Scientist: A tryptophan sits in a loop at the binding site of our target, the YjcQ protein from Eubacteriales.

The target sequence is MSKDDIEVIEYKILKYLYESIKAGHRAALSEVAWHCELFDITRDYWLYIMHDLIERELVSGLKYVDAKDMESVLKVGTFAITQVGREYLKENNLMQKVKSLLGEAFKITLGGVIGRL

The starting minibinder is QLSEEEEKELDEILSDLDEDEKENVKKKVKEIVKMYKNGEMSEEEVFENAMDVALMYGLDKEKIRKFIEKLMKQ

Colleague: That is the target's Trp34, and the site also includes Ser30, Arg43 and a stretch from Lys63 to Gly77. The binder meets it mainly with its second and third helices. Every structure and binding effect here is computed, not measured. Each candidate carries substitutions in the binder and is compared with the reference, the best design so far.

Scientist: Would isoleucine in place of Glu45 change predicted binding?

Colleague: Yes, it strengthens, and this candidate becomes the reference. On the third helix, glutamate touches target Val76 and hydrogen-bonds to the Gly77 backbone. Isoleucine gives up that bond but rests against Lys75, Val76 and Gly77, which suggests a patch suited to nonpolar contact.

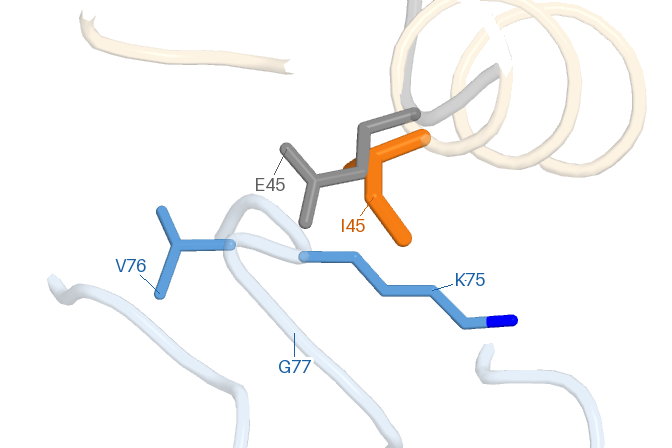
Isoleucine (orange, new) replaces Glu45 (gray, old) beside target Lys75, Val76 and Gly77 (blue). The close-ups each come from a single predicted structure, whose polar contacts are dashed; the text counts only contacts that most of the models share.

Scientist: Does binding survive glutamine in place of Lys27 and leucine in place of Asp52?

Colleague: No, it is predicted to weaken greatly, with no reliable pose. In the reference, Lys27 on the second helix forms a salt bridge with target Asp69, while Asp52 on the third hydrogen-bonds to Ser30 and pairs with Lys75. Both charges disappear, so either substitution could be responsible.

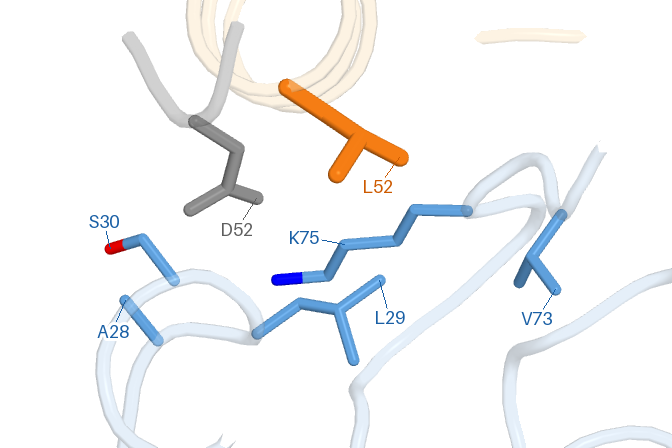
Leucine replaces Asp52 near target Leu29, Ser30 and Lys75.

Scientist: Should I prioritize tyrosine in place of Ile45 with methionine in place of Asp52?

Colleague: No, predicted binding falls sharply. Tyrosine keeps isoleucine's contacts and adds a hydrogen bond to the target's Thr78 backbone. Methionine reaches Trp34 but loses aspartate's hydrogen bonds and salt bridge, and the binder shifts. Those polar contacts may hold it in position.

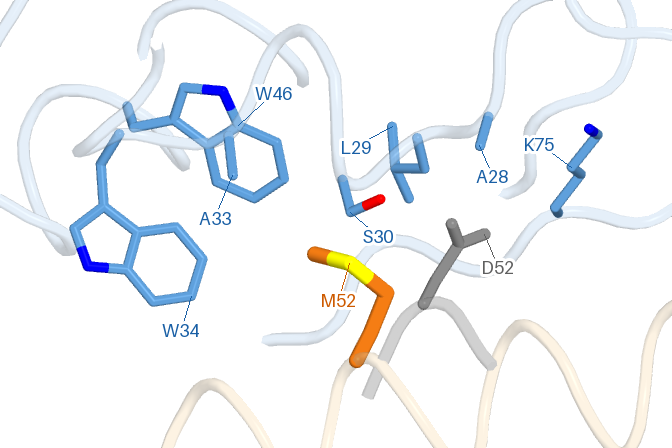
Methionine replaces Asp52 near target Ser30, Trp34 and Lys75.

Scientist: True or false: lysine in place of Asp52 with leucine in place of Tyr57 would outperform the reference.

Colleague: False, it is predicted to do far worse, and its placement is uncertain. Lysine would bring positive charge toward target Lys75. Leucine cannot reproduce the hydrogen bond to target Arg43 made by Tyr57, which also leans on Trp34 from the third helix.

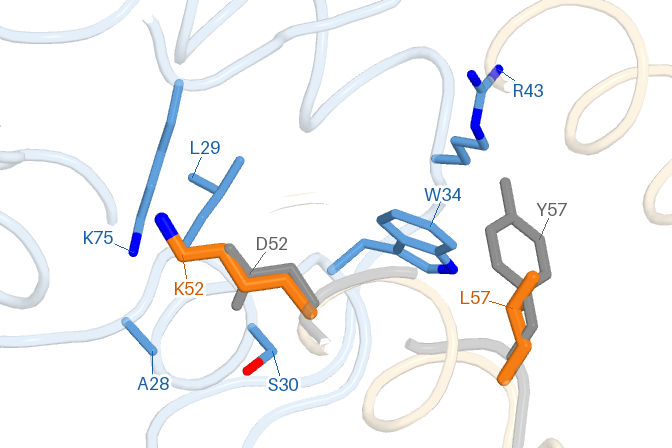
Lysine replaces Asp52 and leucine replaces Tyr57, overlaid on the earlier pose near target Ser30, Trp34, Arg43 and Lys75.

Scientist: Would glutamate in place of both Met56 and Tyr57 make a difference?

Colleague: Yes, modelled binding is much weaker. Glu56 keeps methionine's contacts with target Ser30 and Trp34 but loses Leu29 and Ala33. Glu57 only grazes Trp34 and misses Arg43. Two carboxylates probably make a poor cover for the tryptophan ring.

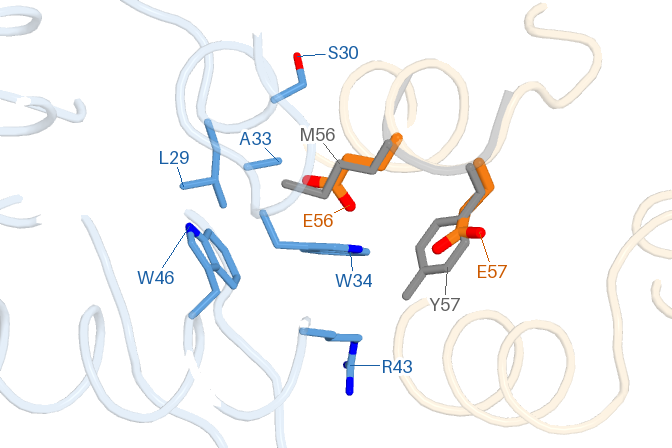
Glutamates replace Met56 and Tyr57 near target Ala33, Trp34 and Arg43.

Scientist: Does binding stay intact with tyrosine in place of both Asn49 and Met56?

Colleague: No, the prediction is far weaker and gives no dependable pose. Asn49, on the third helix, normally hydrogen-bonds to the target's Lys75 backbone, and Met56 fits against Leu29, Ser30, Ala33 and Trp34. A bulky ring might crowd either spot.

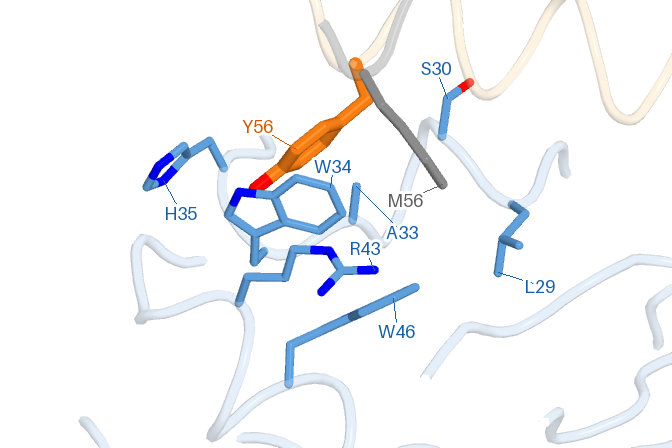
Tyrosine replaces Met56, overlaid on the earlier pose near target Leu29, Ala33 and Trp34.

Scientist: Is glutamine in place of Asn24 with methionine in place of Lys28 worth prioritizing?

Colleague: Yes, predicted binding rises, and the pair enters the reference. Both lie on the second helix. The longer glutamine keeps contact with target Arg43, hydrogen-bonds to it and reaches Met70. Methionine drops lysine's bond to the Val73 backbone but touches Ser72 as well as Leu74, plausibly a good nonpolar partner. Either could supply the gain.

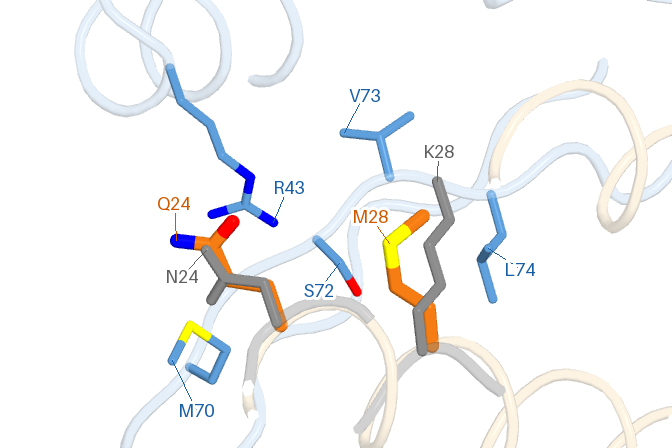
Methionine replaces Lys28 and glutamine replaces Asn24 near target Arg43, Met70, Ser72 and Leu74.

Scientist: True or false: glutamate in place of Asp52 with proline in place of Leu55 would beat the reference.

Colleague: False, it is expected to underperform. Glutamate preserves the hydrogen bonds to target Leu29 and Ser30 and adds a salt bridge with Lys75, while proline touches Ser30 as leucine does. The contacts don't explain the loss, though proline may strain the third helix.

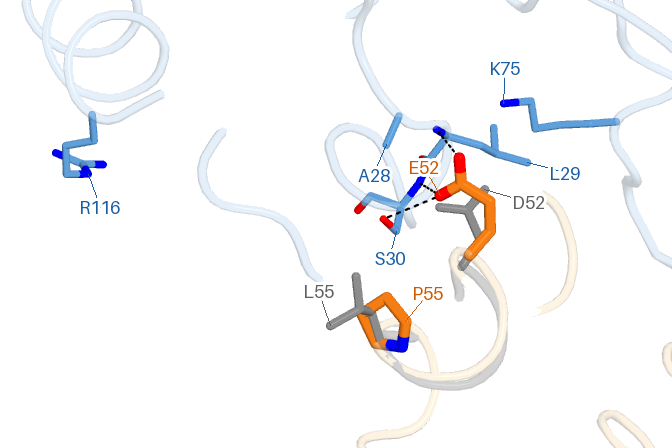
Glutamate replaces Asp52 and proline replaces Leu55 near target Leu29, Ser30 and Lys75.

Scientist: Would valine in place of Asp52 with glutamine in place of Tyr57 alter binding?

Colleague: Yes, it is predicted to be far weaker, with no trustworthy pose. Valine's side chain cannot hydrogen-bond to target Leu29 or Ser30, and glutamine offers Trp34 no ring. Their separate costs are unknown.

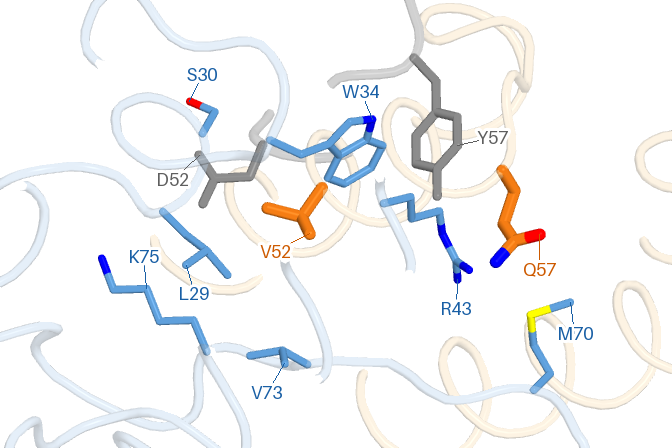
Valine replaces Asp52 and glutamine replaces Tyr57 near target Ser30, Trp34 and Arg43.

Scientist: Does binding survive isoleucine in place of Met41 and tryptophan in place of Tyr57?

Colleague: Yes, it is about level in the prediction, so the reference stays. In a binder loop, isoleucine touches target Val76, whereas methionine only brushes Lys75. Tryptophan loses the hydrogen bond to Arg43 but lies against both it and Trp34, so another aromatic ring seems acceptable.

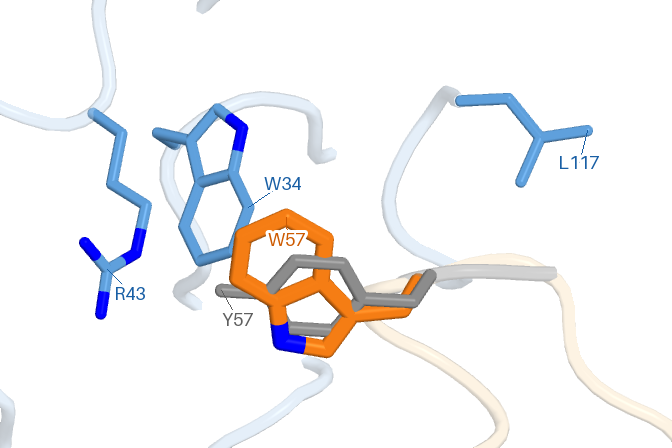
Tryptophan replaces Tyr57 beside target Trp34 and Arg43.

Scientist: Should I prioritize glutamate in place of Asp20?

Colleague: There is no particular reason to, as predicted binding is essentially unchanged. On the second helix, aspartate hardly reaches target Met70, and glutamate finds no lasting partner. The binder's Gln24 loses its hydrogen bond to target Arg43 without evident cost.

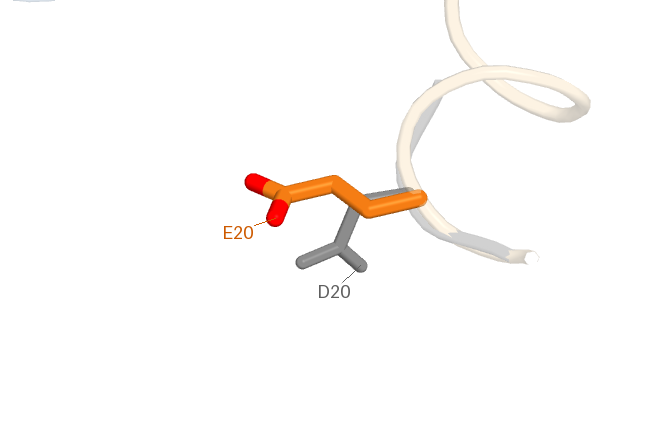
Glutamate replaces Asp20, with no target residue close enough to draw.

Scientist: True or false: phenylalanine in place of Lys27 with lysine in place of Glu44 would outperform the reference.

Colleague: True in the prediction, and it becomes the reference. Phenylalanine gives up the salt bridge with target Asp69, keeps Met70 and spreads across Val65, Ala67, Glu71 and Ser72. On the third helix, Glu44 only skims target Arg26, and Lys44 has no stable contact. The ring's broad packing is the likelier cause, though neither substitution is tested alone.

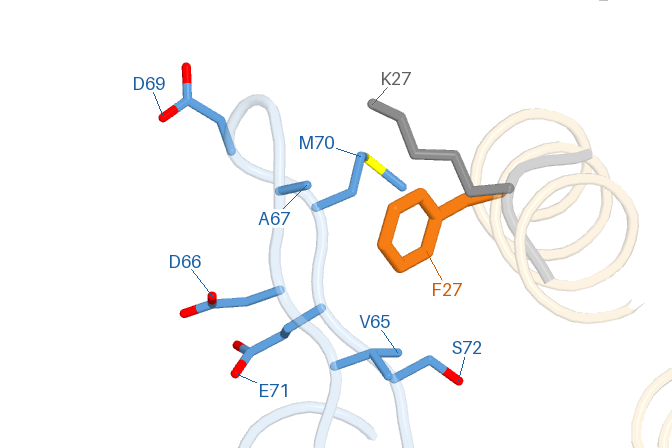
Phenylalanine replaces Lys27 near target Val65, Ala67, Met70, Glu71 and Ser72.

Scientist: Would asparagine in place of Met56 leave binding any different?

Colleague: No, it is modelled as about equal, and the reference stands. Asparagine loses target Ala33 but still touches Ser30 and Trp34, so a long nonpolar side chain appears unnecessary here.

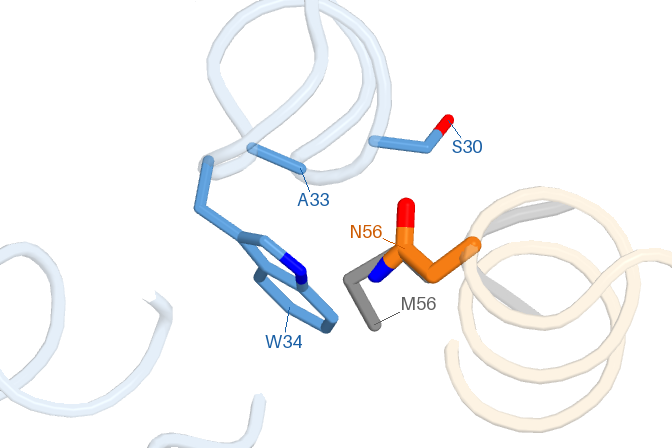
Asparagine replaces Met56 near target Ser30, Ala33 and Trp34.

Scientist: Does binding survive leucine in place of Asp52 on its own?

Colleague: No, predicted binding weakens. Leucine still touches target Leu29 and Ser30, but the hydrogen bonds to both backbones and the Ser30 side chain vanish. The binder's Met28 also loses target Ser72 and Leu74. Filling the space apparently cannot replace aspartate's polar contacts.

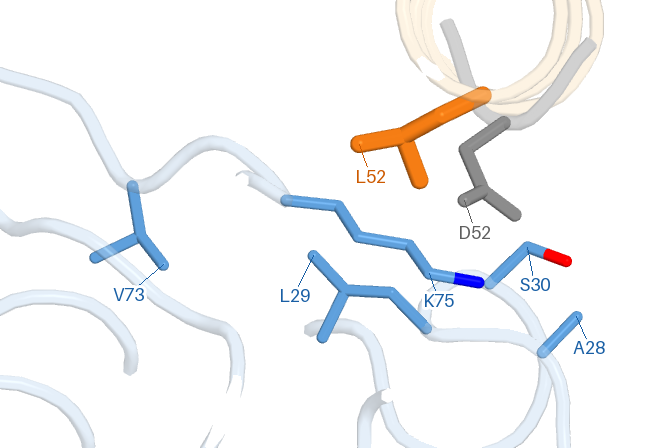
Leucine replaces Asp52 beside target Leu29, Ser30 and Lys75.

Scientist: Does serine in place of Glu48 deserve priority?

Colleague: Not particularly. Expected binding is about the same, so we keep the reference. On the third helix, glutamate's salt bridge with target Lys75 gives way to a hydrogen bond from serine, which seems to suffice.

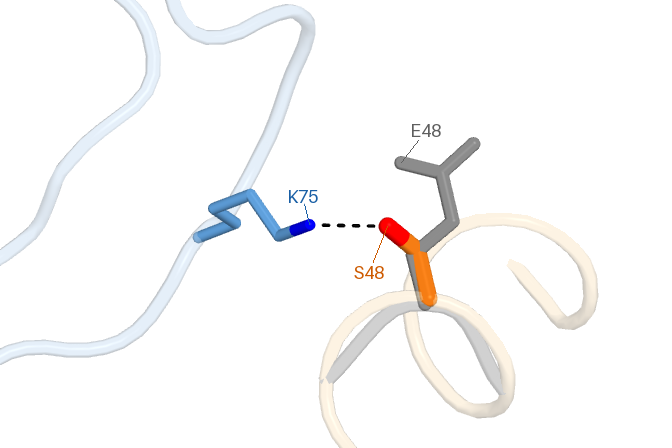
Serine replaces Glu48 beside target Lys75.

Scientist: True or false: serine in place of Gln24 with glutamate in place of Tyr57 would do better than the reference.

Colleague: False, it is predicted to bind more weakly. Serine hydrogen-bonds to target Arg43, which glutamine now simply touches. Glutamate still meets Trp34 but lacks tyrosine's ring and its bond to Arg43. I suspect position 57, without being able to separate the two.

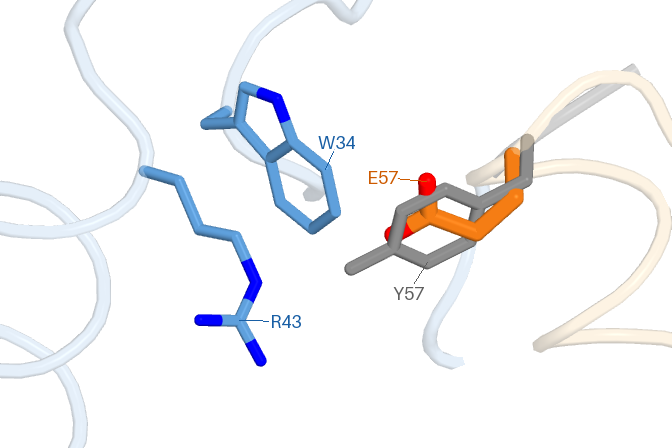
Glutamate replaces Tyr57 near target Trp34 and Arg43.

Scientist: Would phenylalanine in place of Leu55 with arginine in place of Tyr57 shift binding?

Colleague: Yes, the computed binding is weaker. Phenylalanine touches target Ser30, just as leucine does. Arginine keeps contact with Trp34 but puts a positive charge near Arg43, where tyrosine makes a hydrogen bond. Repulsion may contribute.

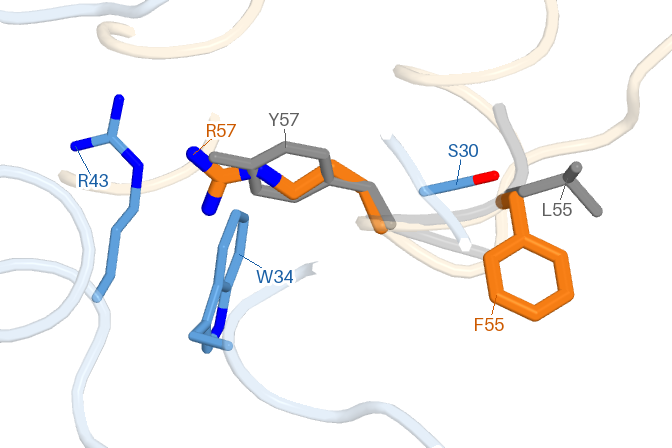
Arginine replaces Tyr57 and phenylalanine replaces Leu55 near target Ser30, Trp34 and Arg43.

Scientist: Does binding hold up with alanine in place of Glu31 and valine in place of Ile45?

Colleague: Yes, it is predicted to stay about level, leaving the reference as it is. Glu31, on the second helix, has only glancing contact with target Val65 and Leu74, and alanine just brushes Leu74. Valine loses Gly77 but retains Lys75 and Val76, so a smaller branched side chain seems adequate.

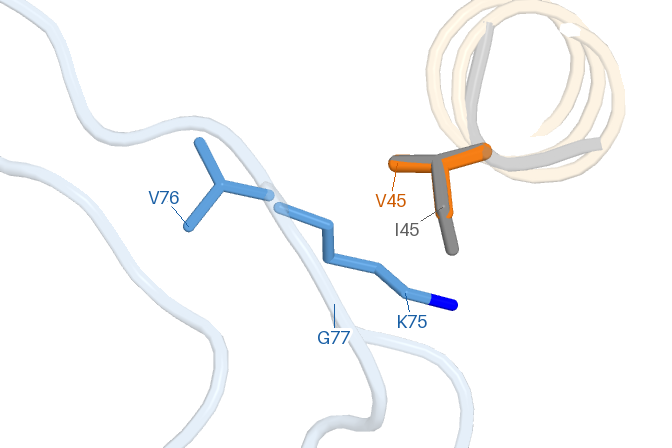
Valine replaces Ile45 near target Lys75, Val76 and Gly77.

Scientist: Should I prioritize tyrosine in place of Gln24 with serine in place of Asn49?

Colleague: No, predicted binding drops steeply. Tyrosine keeps target Arg43 and adds Met70. Serine preserves the hydrogen bond to the Lys75 backbone but loses Leu74, and the binder's Phe27 loses target Glu71. These modest changes don't readily explain so large a fall.

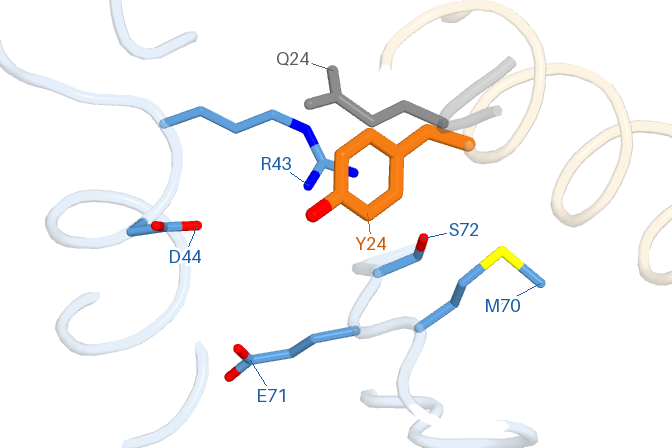
Tyrosine replaces Gln24 near target Arg43 and Met70.

Scientist: Which design comes out best overall?

Colleague: The one carrying Gln24, Phe27, Met28, Lys44 and Ile45. It is predicted to bind far better than the starting design, with a confidently modelled interface.

Its sequence is QLSEEEEKELDEILSDLDEDEKEQVKFMVKEIVKMYKNGEMSEKIVFENAMDVALMYGLDKEKIRKFIEKLMKQ

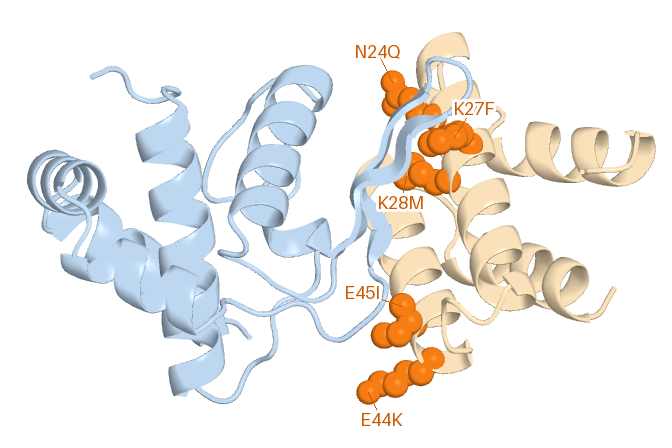
The final complex shows the target in pale blue, the binder in pale orange and the side chains that differ from the start as orange spheres.

Scientist: What does this target want from a binder?

Colleague: The predictions favor nonpolar packing along the target's strands, with polar anchors nearby. On the binder's second helix, that means an aromatic ring at 27 against target Val65, Ala67 and Met70, methionine at 28 against Leu74, and glutamine at 24 beside Arg43, although all three come from paired substitutions. Position 45 favors a branched nonpolar side chain against Lys75 and Val76.

On the third helix, they favor Asp52 for hydrogen bonds to target Leu29 and Ser30, Asn49 against Leu74 and the Lys75 backbone, and an aromatic ring at 57 beside Trp34 and Arg43. The case for Asp52 is the most direct, since the other two change only in pairs. Positions 20, 31, 41, 48 and 56 accept at least some variation. The predictions argue against nonpolar or positive side chains at 52 and, less firmly, against nonaromatic ones at 57, proline at 55, and tyrosine at 24, 49 or 56.